User: The target is the Coenzyme Q-binding protein COQ10 START domain-containing protein from Rhodobacterales.

Target sequence: MPTHSETRTLPYSAQQMYDLVADVGQYPKFLPWCSAARVKSTVPHDASFIMEADLVISFKVFRERFTSRVVLMPEDKKIDTEYLDGPFRYMKSNWAFKDVEGGCEVSFFVDFAFRNMILQQLIGVVFNEAMQRIVRAFEMRAKDLYASTAPS

Starting minibinder: ESYYAKKFRENPSLEFMKSLVENPPETAEEMLAVVDAMNTKQMMQMAKLIAKKLFEMEEKGDLTTPESIRKDRRLKISLRVLVEKLKEAMQ

A model of the two together, with the target as the first chain:
């Protein structure tokens, strides 16, 4: 089944990138194909927070709604997502943010399969490019939020 | 018999499917006529070609002219027809 992993270094802090990705309610403003996002709850769990969120993903003739459990780990600067309900047979993703010389090393992993075989076949054609576009959208959002001061 | 259905029956090839992506049928009825001549594997292959093209057009920002907007609309219509026929065939 398709998986995607990507690591990039961006000129921001790990805290800045963590906060950007953790703010799921803002995703429809910049994330491609995300037409709606609603954070239903966020509750403490040890040193982490458990968020439950609904997302709507729309691409051309396809529109799918799903519910995710998001584990927010602010001390580790990690965000894990797993599937609760919707069109997937399974879905999980992992984000990790690490301060490095020159900025933040952002690591992203996703592994999912749709229950609908037609949708699964069609996503396979564009999967890698689609995931890369999602990561670029986070990069562009970071620039919009954090690099608003004078250019070099 | 529609022009597209006749052309596909005469040349049921990947090249014909690719040409259909570049010059898609105007209406759902025209696309349905072509799809009725396809088997399930051909329908899925055609749907994959259309999905890829739609993604590429969005990536390039090609939806700026009336012609590109019409092509996008026609490809969406064609994809919808294919998805519905695939649902029927895969029940």
């Amino acid at each position: 089944m398709p998986t995607h992993s990507e690591t990039r270094t961006l000129p921001y802090s790990a805290q800045q990138m963590y906060d950007l990705v953790a703010d799921v309610g803002q995703y429809p403003k910049f994330l491609p194909w995300c037409s709606a996002a609603r954070v239903k709850s966020t509750v403490p769990h040890d040193a982490s927070f458990i968020m439950e969120a609904d997302l709507v993903i729309s691409f051309k003739v396809f529109r799918e709604r799903f519910t995710s459990r998001v584990v927010l780990m602010p001390e580790d600067k990690k965000i894990d997502t797993e599937y609760l309900d919707g069109p997937f047979r399974y879905m999980k993703s992992n984000w990790a943010f690490k301060d490095v010389e020159g900025g933040c090393e952002v690591s992203f992993f996703v592994d999912f399969a749709f229950r609908n075989m037609i949708l699964q076949q069609l996503i396979g054609v564009v999967f890698n490019e689609a995931m890369q576009r999602i990561v670029r959208a986070f990069e562009m959002r970071a620039k919009d939020l954090y690099a608003s001061t004078a250019p070099s | 018999e529609s022009y597209y259905a006749k052309k596909f029956r005469e040349n049921p090839s990947l090249e014909f499917m690719k040409s259909l992506v570049e010059n898609p049928p105007e209406t759902a009825e025209e696309m349905l006529a072509v799809v009725d001549a396809m088997n399930t594997k051909q329908m899925m292959q055609m749907a994959k070609l259309i999905a890829k093209k739609l993604f590429e057009m969005e990536e390039k920002g090609d939806l700026t002219t009336p012609e590109s907007i019409r092509k996008d609309r026609r490809l969406k219509i064609s994809l919808r027809v294919l998805v519905e026929k695939l649902k029927e065939a895969m029940q």

Model: All structures and outcomes here are computed, judged at the modelled interface rather than measured.

User: The first round is A47→K/R80→F. Binder A47 grazes target L122, and R80 rests on target V61. What happens?

Model: Predicted binding is greatly reduced, with no reliable placement of the binder. Lysine may fit poorly beside a hydrophobic residue, but either swap could be responsible. The starting design remains the incumbent, the best so far.

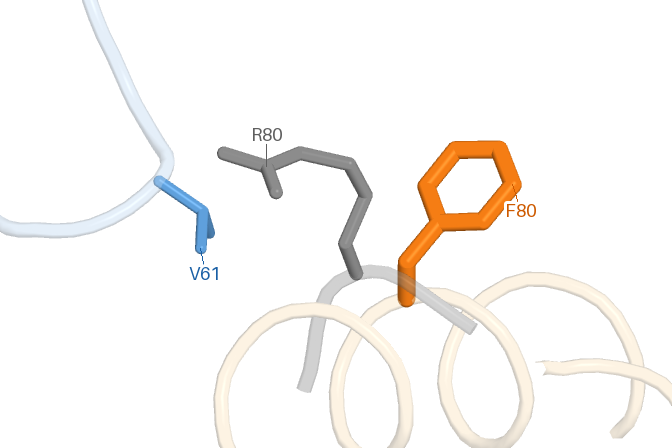
R80→F beside target V61, with the old side chain gray, the new one orange and the target blue. Dashes in these pictures mark polar contacts in a single prediction; some don't hold up in repeat predictions, and the text doesn't count them.

User: What about F55→V/L79→F? Binder F55 contacts target W33, F59, V126, E129 and A130, while L79 meets target V61 and F62.

Model: The pair reduces predicted binding and is dropped. The pose is uncertain; valine may underfill the broad site, or the new phenylalanine may crowd its neighbors.

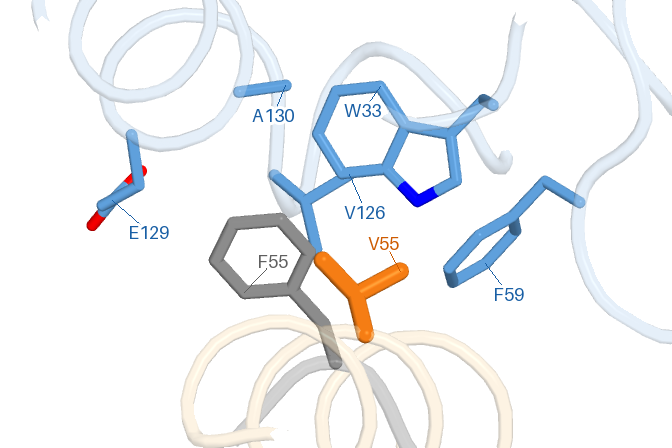
F55→V overlaid on the earlier pose, with target W33, F59, V126, E129 and A130.

User: And L54→W, where the leucine lies against target K60?

Model: Predicted binding is improved, making this the incumbent. W54 touches target K60 and also V61, so its broad ring probably covers more nonpolar surface. That apparently outweighs binder K76 and K87 losing their packing on target K60 and I118, respectively.

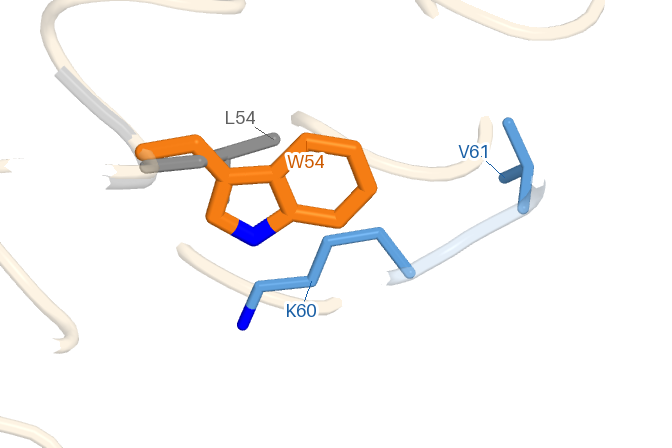
L54→W with target K60 and V61.

User: Next is E58→I/M90→L. Binder E58 hydrogen-bonds to target W33, touches F59 and forms a salt bridge with R133. Binder M90, in a loop, contacts target M117 and I118.

Model: Predicted binding is sharply reduced, so the incumbent stays. No dependable complex emerges. Isoleucine cannot make glutamate's polar bonds, a plausible cost, though the swaps are not separated.

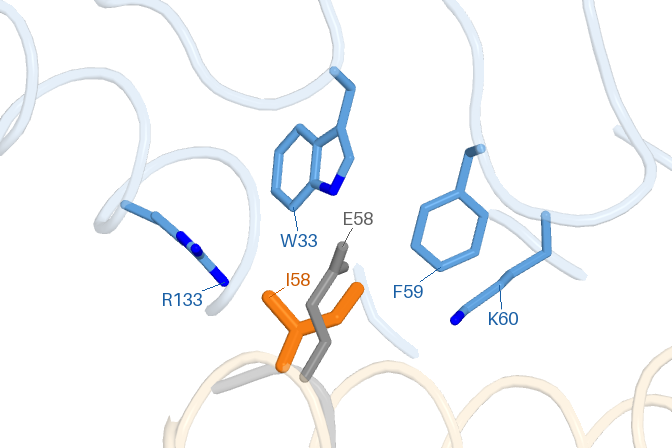
E58→I with target W33, F59, K60 and R133.

User: How does A47→F/E58→D fare? The alanine just reaches target L122, and the glutamate engages target W33, F59 and R133.

Model: It is discarded, with predicted binding greatly reduced and the pose unresolved. Aspartate keeps the charge but may fall short of its partners, and position 47 may lack room for a ring.

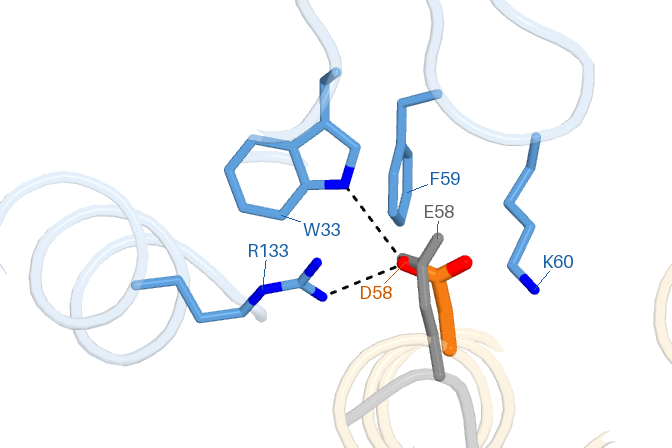
E58→D with target W33, F59, K60 and R133.

User: Consider F55→H/V83→F. Binder F55 now touches target R133 alongside its original partners, and V83 leans on target F62.

Model: Predicted binding is much reduced, and the incumbent holds. There is no trustworthy pose to inspect, but histidine may be too polar for its site, or phenylalanine too bulky at 83.

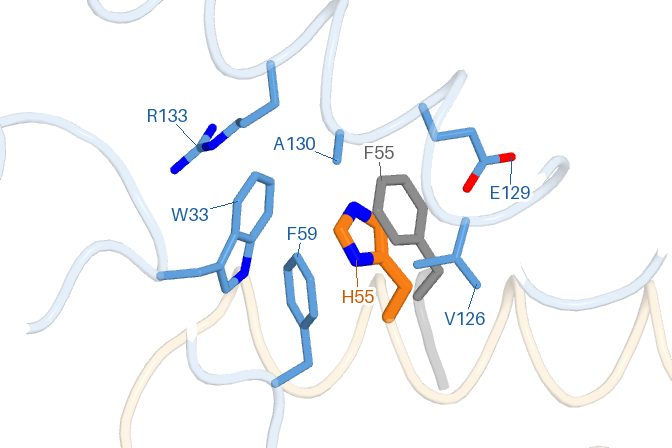
F55→H amid target W33, F59, V126, E129, A130 and R133.

User: What of T65→S, in a binder loop with no consistent target contact?

Model: Predicted binding is essentially unchanged, and the swap is not kept. Serine makes no lasting contact either. Binder W54 gains packing with target F59, and E58 a salt bridge to target K60, without evident benefit.

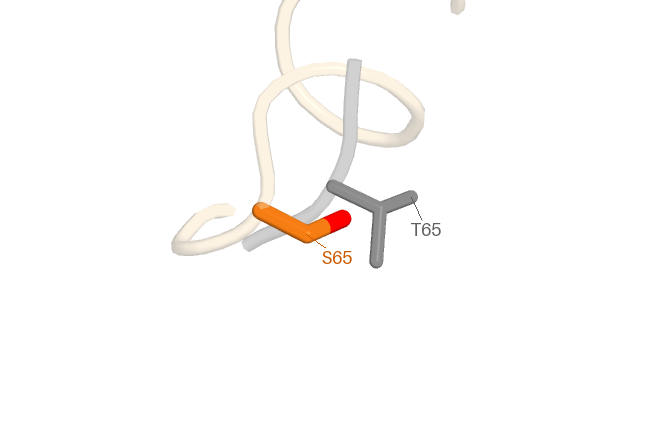
T65→S, with no target residue near enough to draw.

User: And F55→L alone, replacing the ring against target W33, F59, V126, E129, A130 and R133?

Model: That greatly reduces predicted binding, so F55 stays. The binder has no convincing placement, suggesting that hydrophobicity alone is insufficient and the flat ring matters.

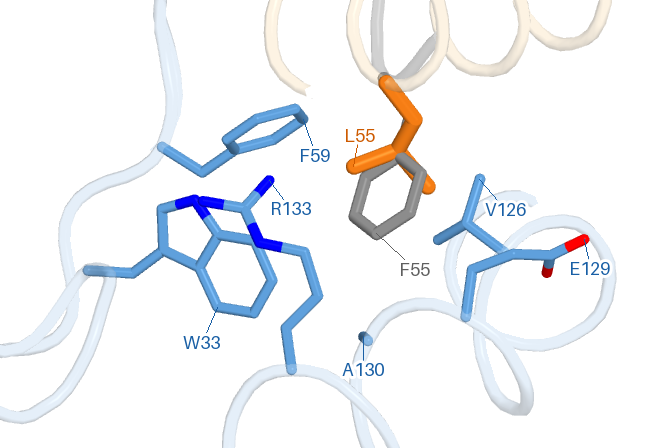
F55→L amid target W33, F59, V126, E129, A130 and R133.

User: The next round is K76→Q/V83→L, in binder helix 5. The lysine touches target V61, and the valine target F62.

Model: Predicted binding is improved, and both swaps join W54 in the incumbent. Q76 contacts target K60 and V61, while L83 stays on target F62. Binder W54 gains target F59, R80 regains target V61, and E58 trades its hydrogen bond with target W33 for a salt bridge to target K60. Removing a positive charge near that lysine may help, as may leucine's longer reach; neither is tested alone.

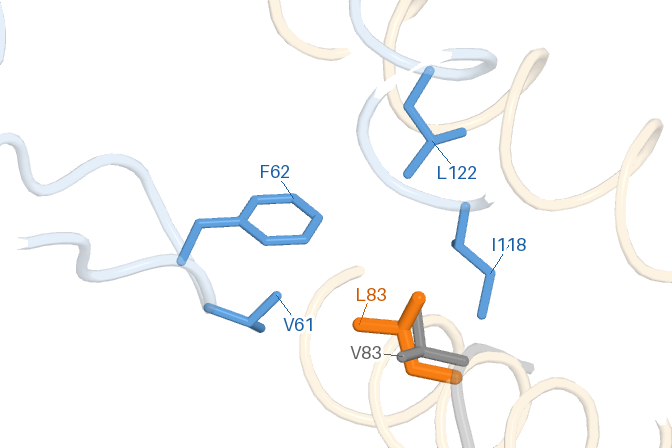
V83→L with target V61, F62, I118 and L122.

User: What does F55→L/L86→I do? Binder F55 has the same packing partners plus a backbone hydrogen bond to target R133, and L86 sits against target I118.

Model: Predicted binding is reduced, and neither swap is kept. I86 still meets target I118, while L55 retains everything except target A130. Binder K48 loses its hydrogen bond to target Q121, though E58 recovers the one to target W33. Leucine again seems to fill the site less fully.

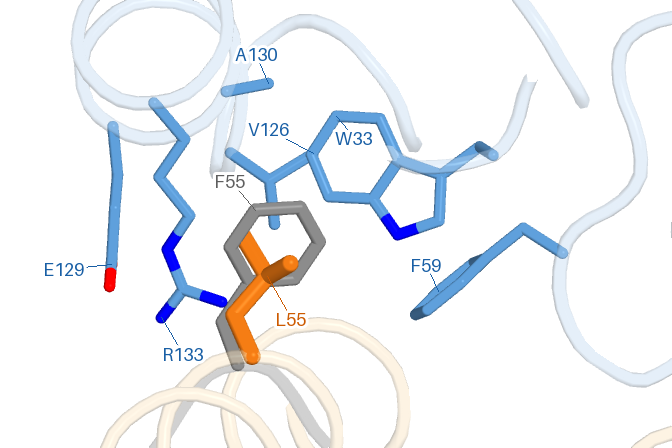
F55→L with target W33, F59, V126, E129, A130 and R133.

User: How about M44→D? The methionine lies across target I118 and Q121.

Model: Predicted binding is severely reduced, leaving the incumbent in place. No reliable pose results, probably because a short, charged side chain cannot replace methionine's nonpolar packing.

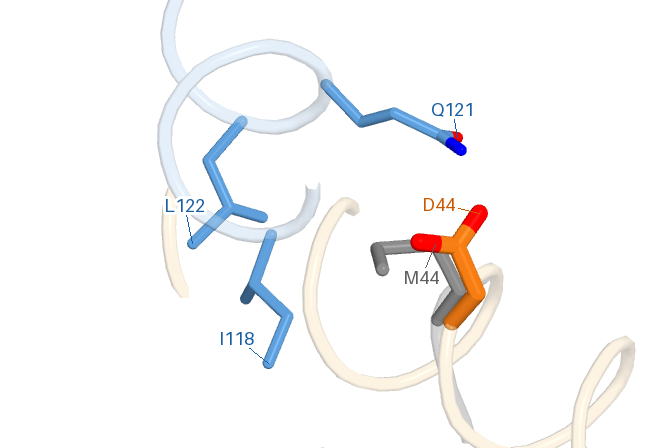
M44→D overlaid on the earlier pose, with target I118, Q121 and L122.

User: Now W54→L/D72→Q. The tryptophan covers target F59 and K60, and the aspartate forms a salt bridge with that same lysine.

Model: Together they greatly reduce predicted binding and are dropped. L54 touches only target K60, which Q72 merely brushes, and binder F55 loses its contacts with target R133. Lost ring surface and lost charge pairing may both contribute.

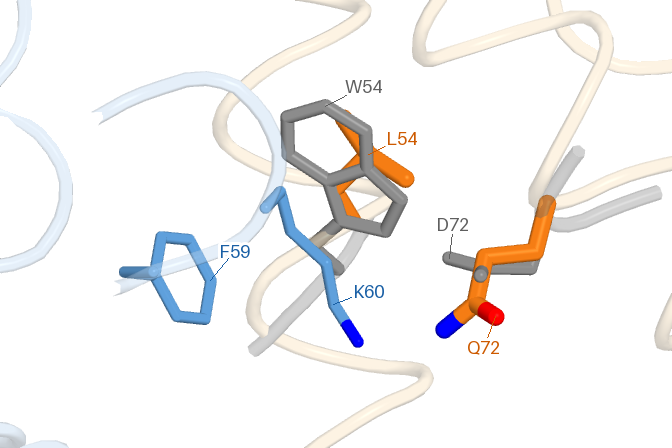
W54→L/D72→Q with target F59 and K60.

User: And A51→E/F55→N? Binder A51 skims target V125 and V126, while F55 occupies the site around target W33 and F59.

Model: Predicted binding is steeply reduced, so the incumbent stands. The binder adopts a different pose: E51 hydrogen-bonds to target N116 and the M117 backbone and touches I118, while N55 finds no steady partner. Polar side chains probably suit the original hydrophobic patch poorly.

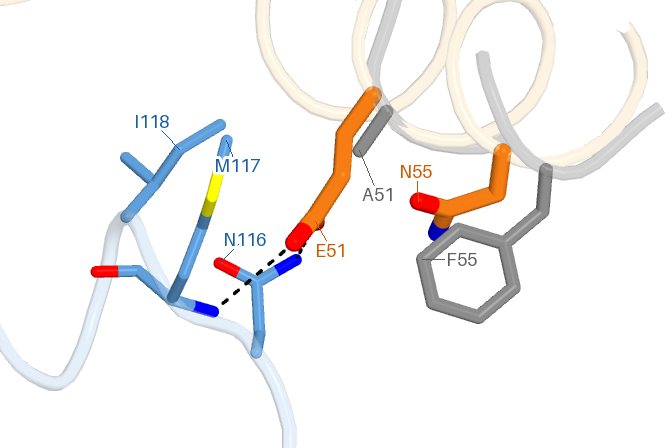
A51→E/F55→N with the old binder overlaid on the new pose, beside target N116, M117 and I118.

User: What about F55→W/D72→L? These replace the ring spanning target W33, F59 and the helix around V126, and a salt bridge to target K60.

Model: Predicted binding is greatly reduced, and both are discarded. W55 hydrogen-bonds to target E129 but loses R133, and L72 has no stable contact. Binder E58 also loses its salt bridge to target R133. The larger ring may disturb the fit, but the missing charge at 72 could matter as much.

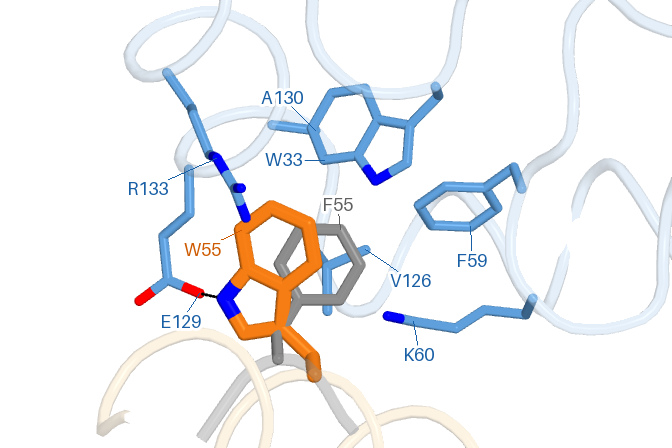
F55→W with target W33, F59, K60, V126, E129, A130 and R133.

User: Next is A51→V/M90→Q. The alanine lightly touches target V125 and V126, and the methionine rests on target I118.

Model: Predicted binding is improved, and this becomes the incumbent. V51 nestles against target L122 and V126, and Q90 keeps target I118, although binder K48 loses its hydrogen bond to target Q121. Valine plausibly fills a hydrophobic gap, but the gain belongs to the pair.

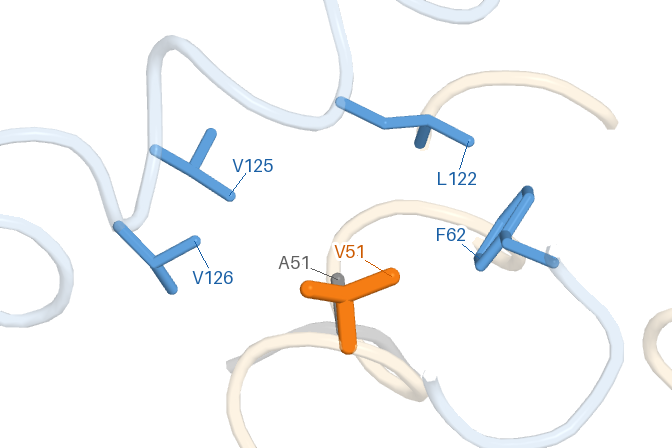
A51→V with target F62, L122, V125 and V126.

User: Which design is best overall?

Model: This incumbent, carrying A51→V/L54→W/K76→Q/V83→L/M90→Q. Its predicted binding is greatly improved over the start, and its interface is confidently modelled.

Final sequence: ESYYAKKFRENPSLEFMKSLVENPPETAEEMLAVVDAMNTKQMMQMAKLIVKKWFEMEEKGDLTTPESIRKDRRLQISLRVLLEKLKEAQQ

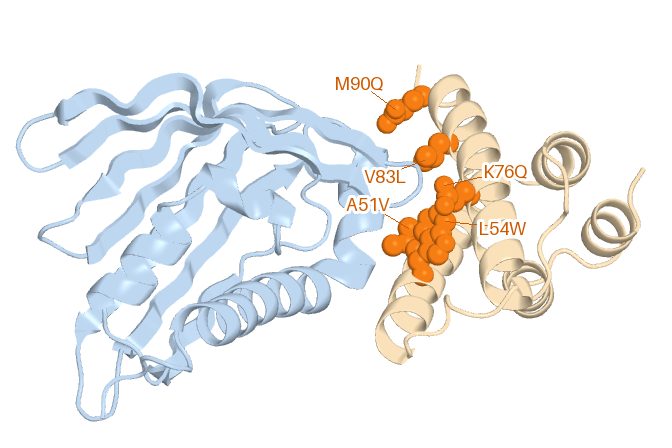
The final complex, with the target pale blue, the binder pale orange and changed side chains as orange spheres.

User: What does this target want from a binder?

Model: The predictions favor a hydrophobic face on binder helices 4 and 5, edged with complementary charges. At its center is phenylalanine 55, against target W33, F59 and V126; every variant replacing it fares worse. Tryptophan suits 54, over target F59 and K60, and a long nonpolar side chain suits 44, by target I118. Binder V51 and leucines 79, 83 and 86 extend that face, though their evidence comes from paired swaps.

At the edges, the favored design has acidic residues at binder 58, 59 and 72 facing target K60 or R133, and neutral glutamines at 76 and 90.

The predictions argue most directly against leucine at 55 and aspartate at 44. Paired swaps also caution against bulk at 47, charge at 51, phenylalanine at 79, 80 or 83, shortening E58, and removing the acids at 58 or 72.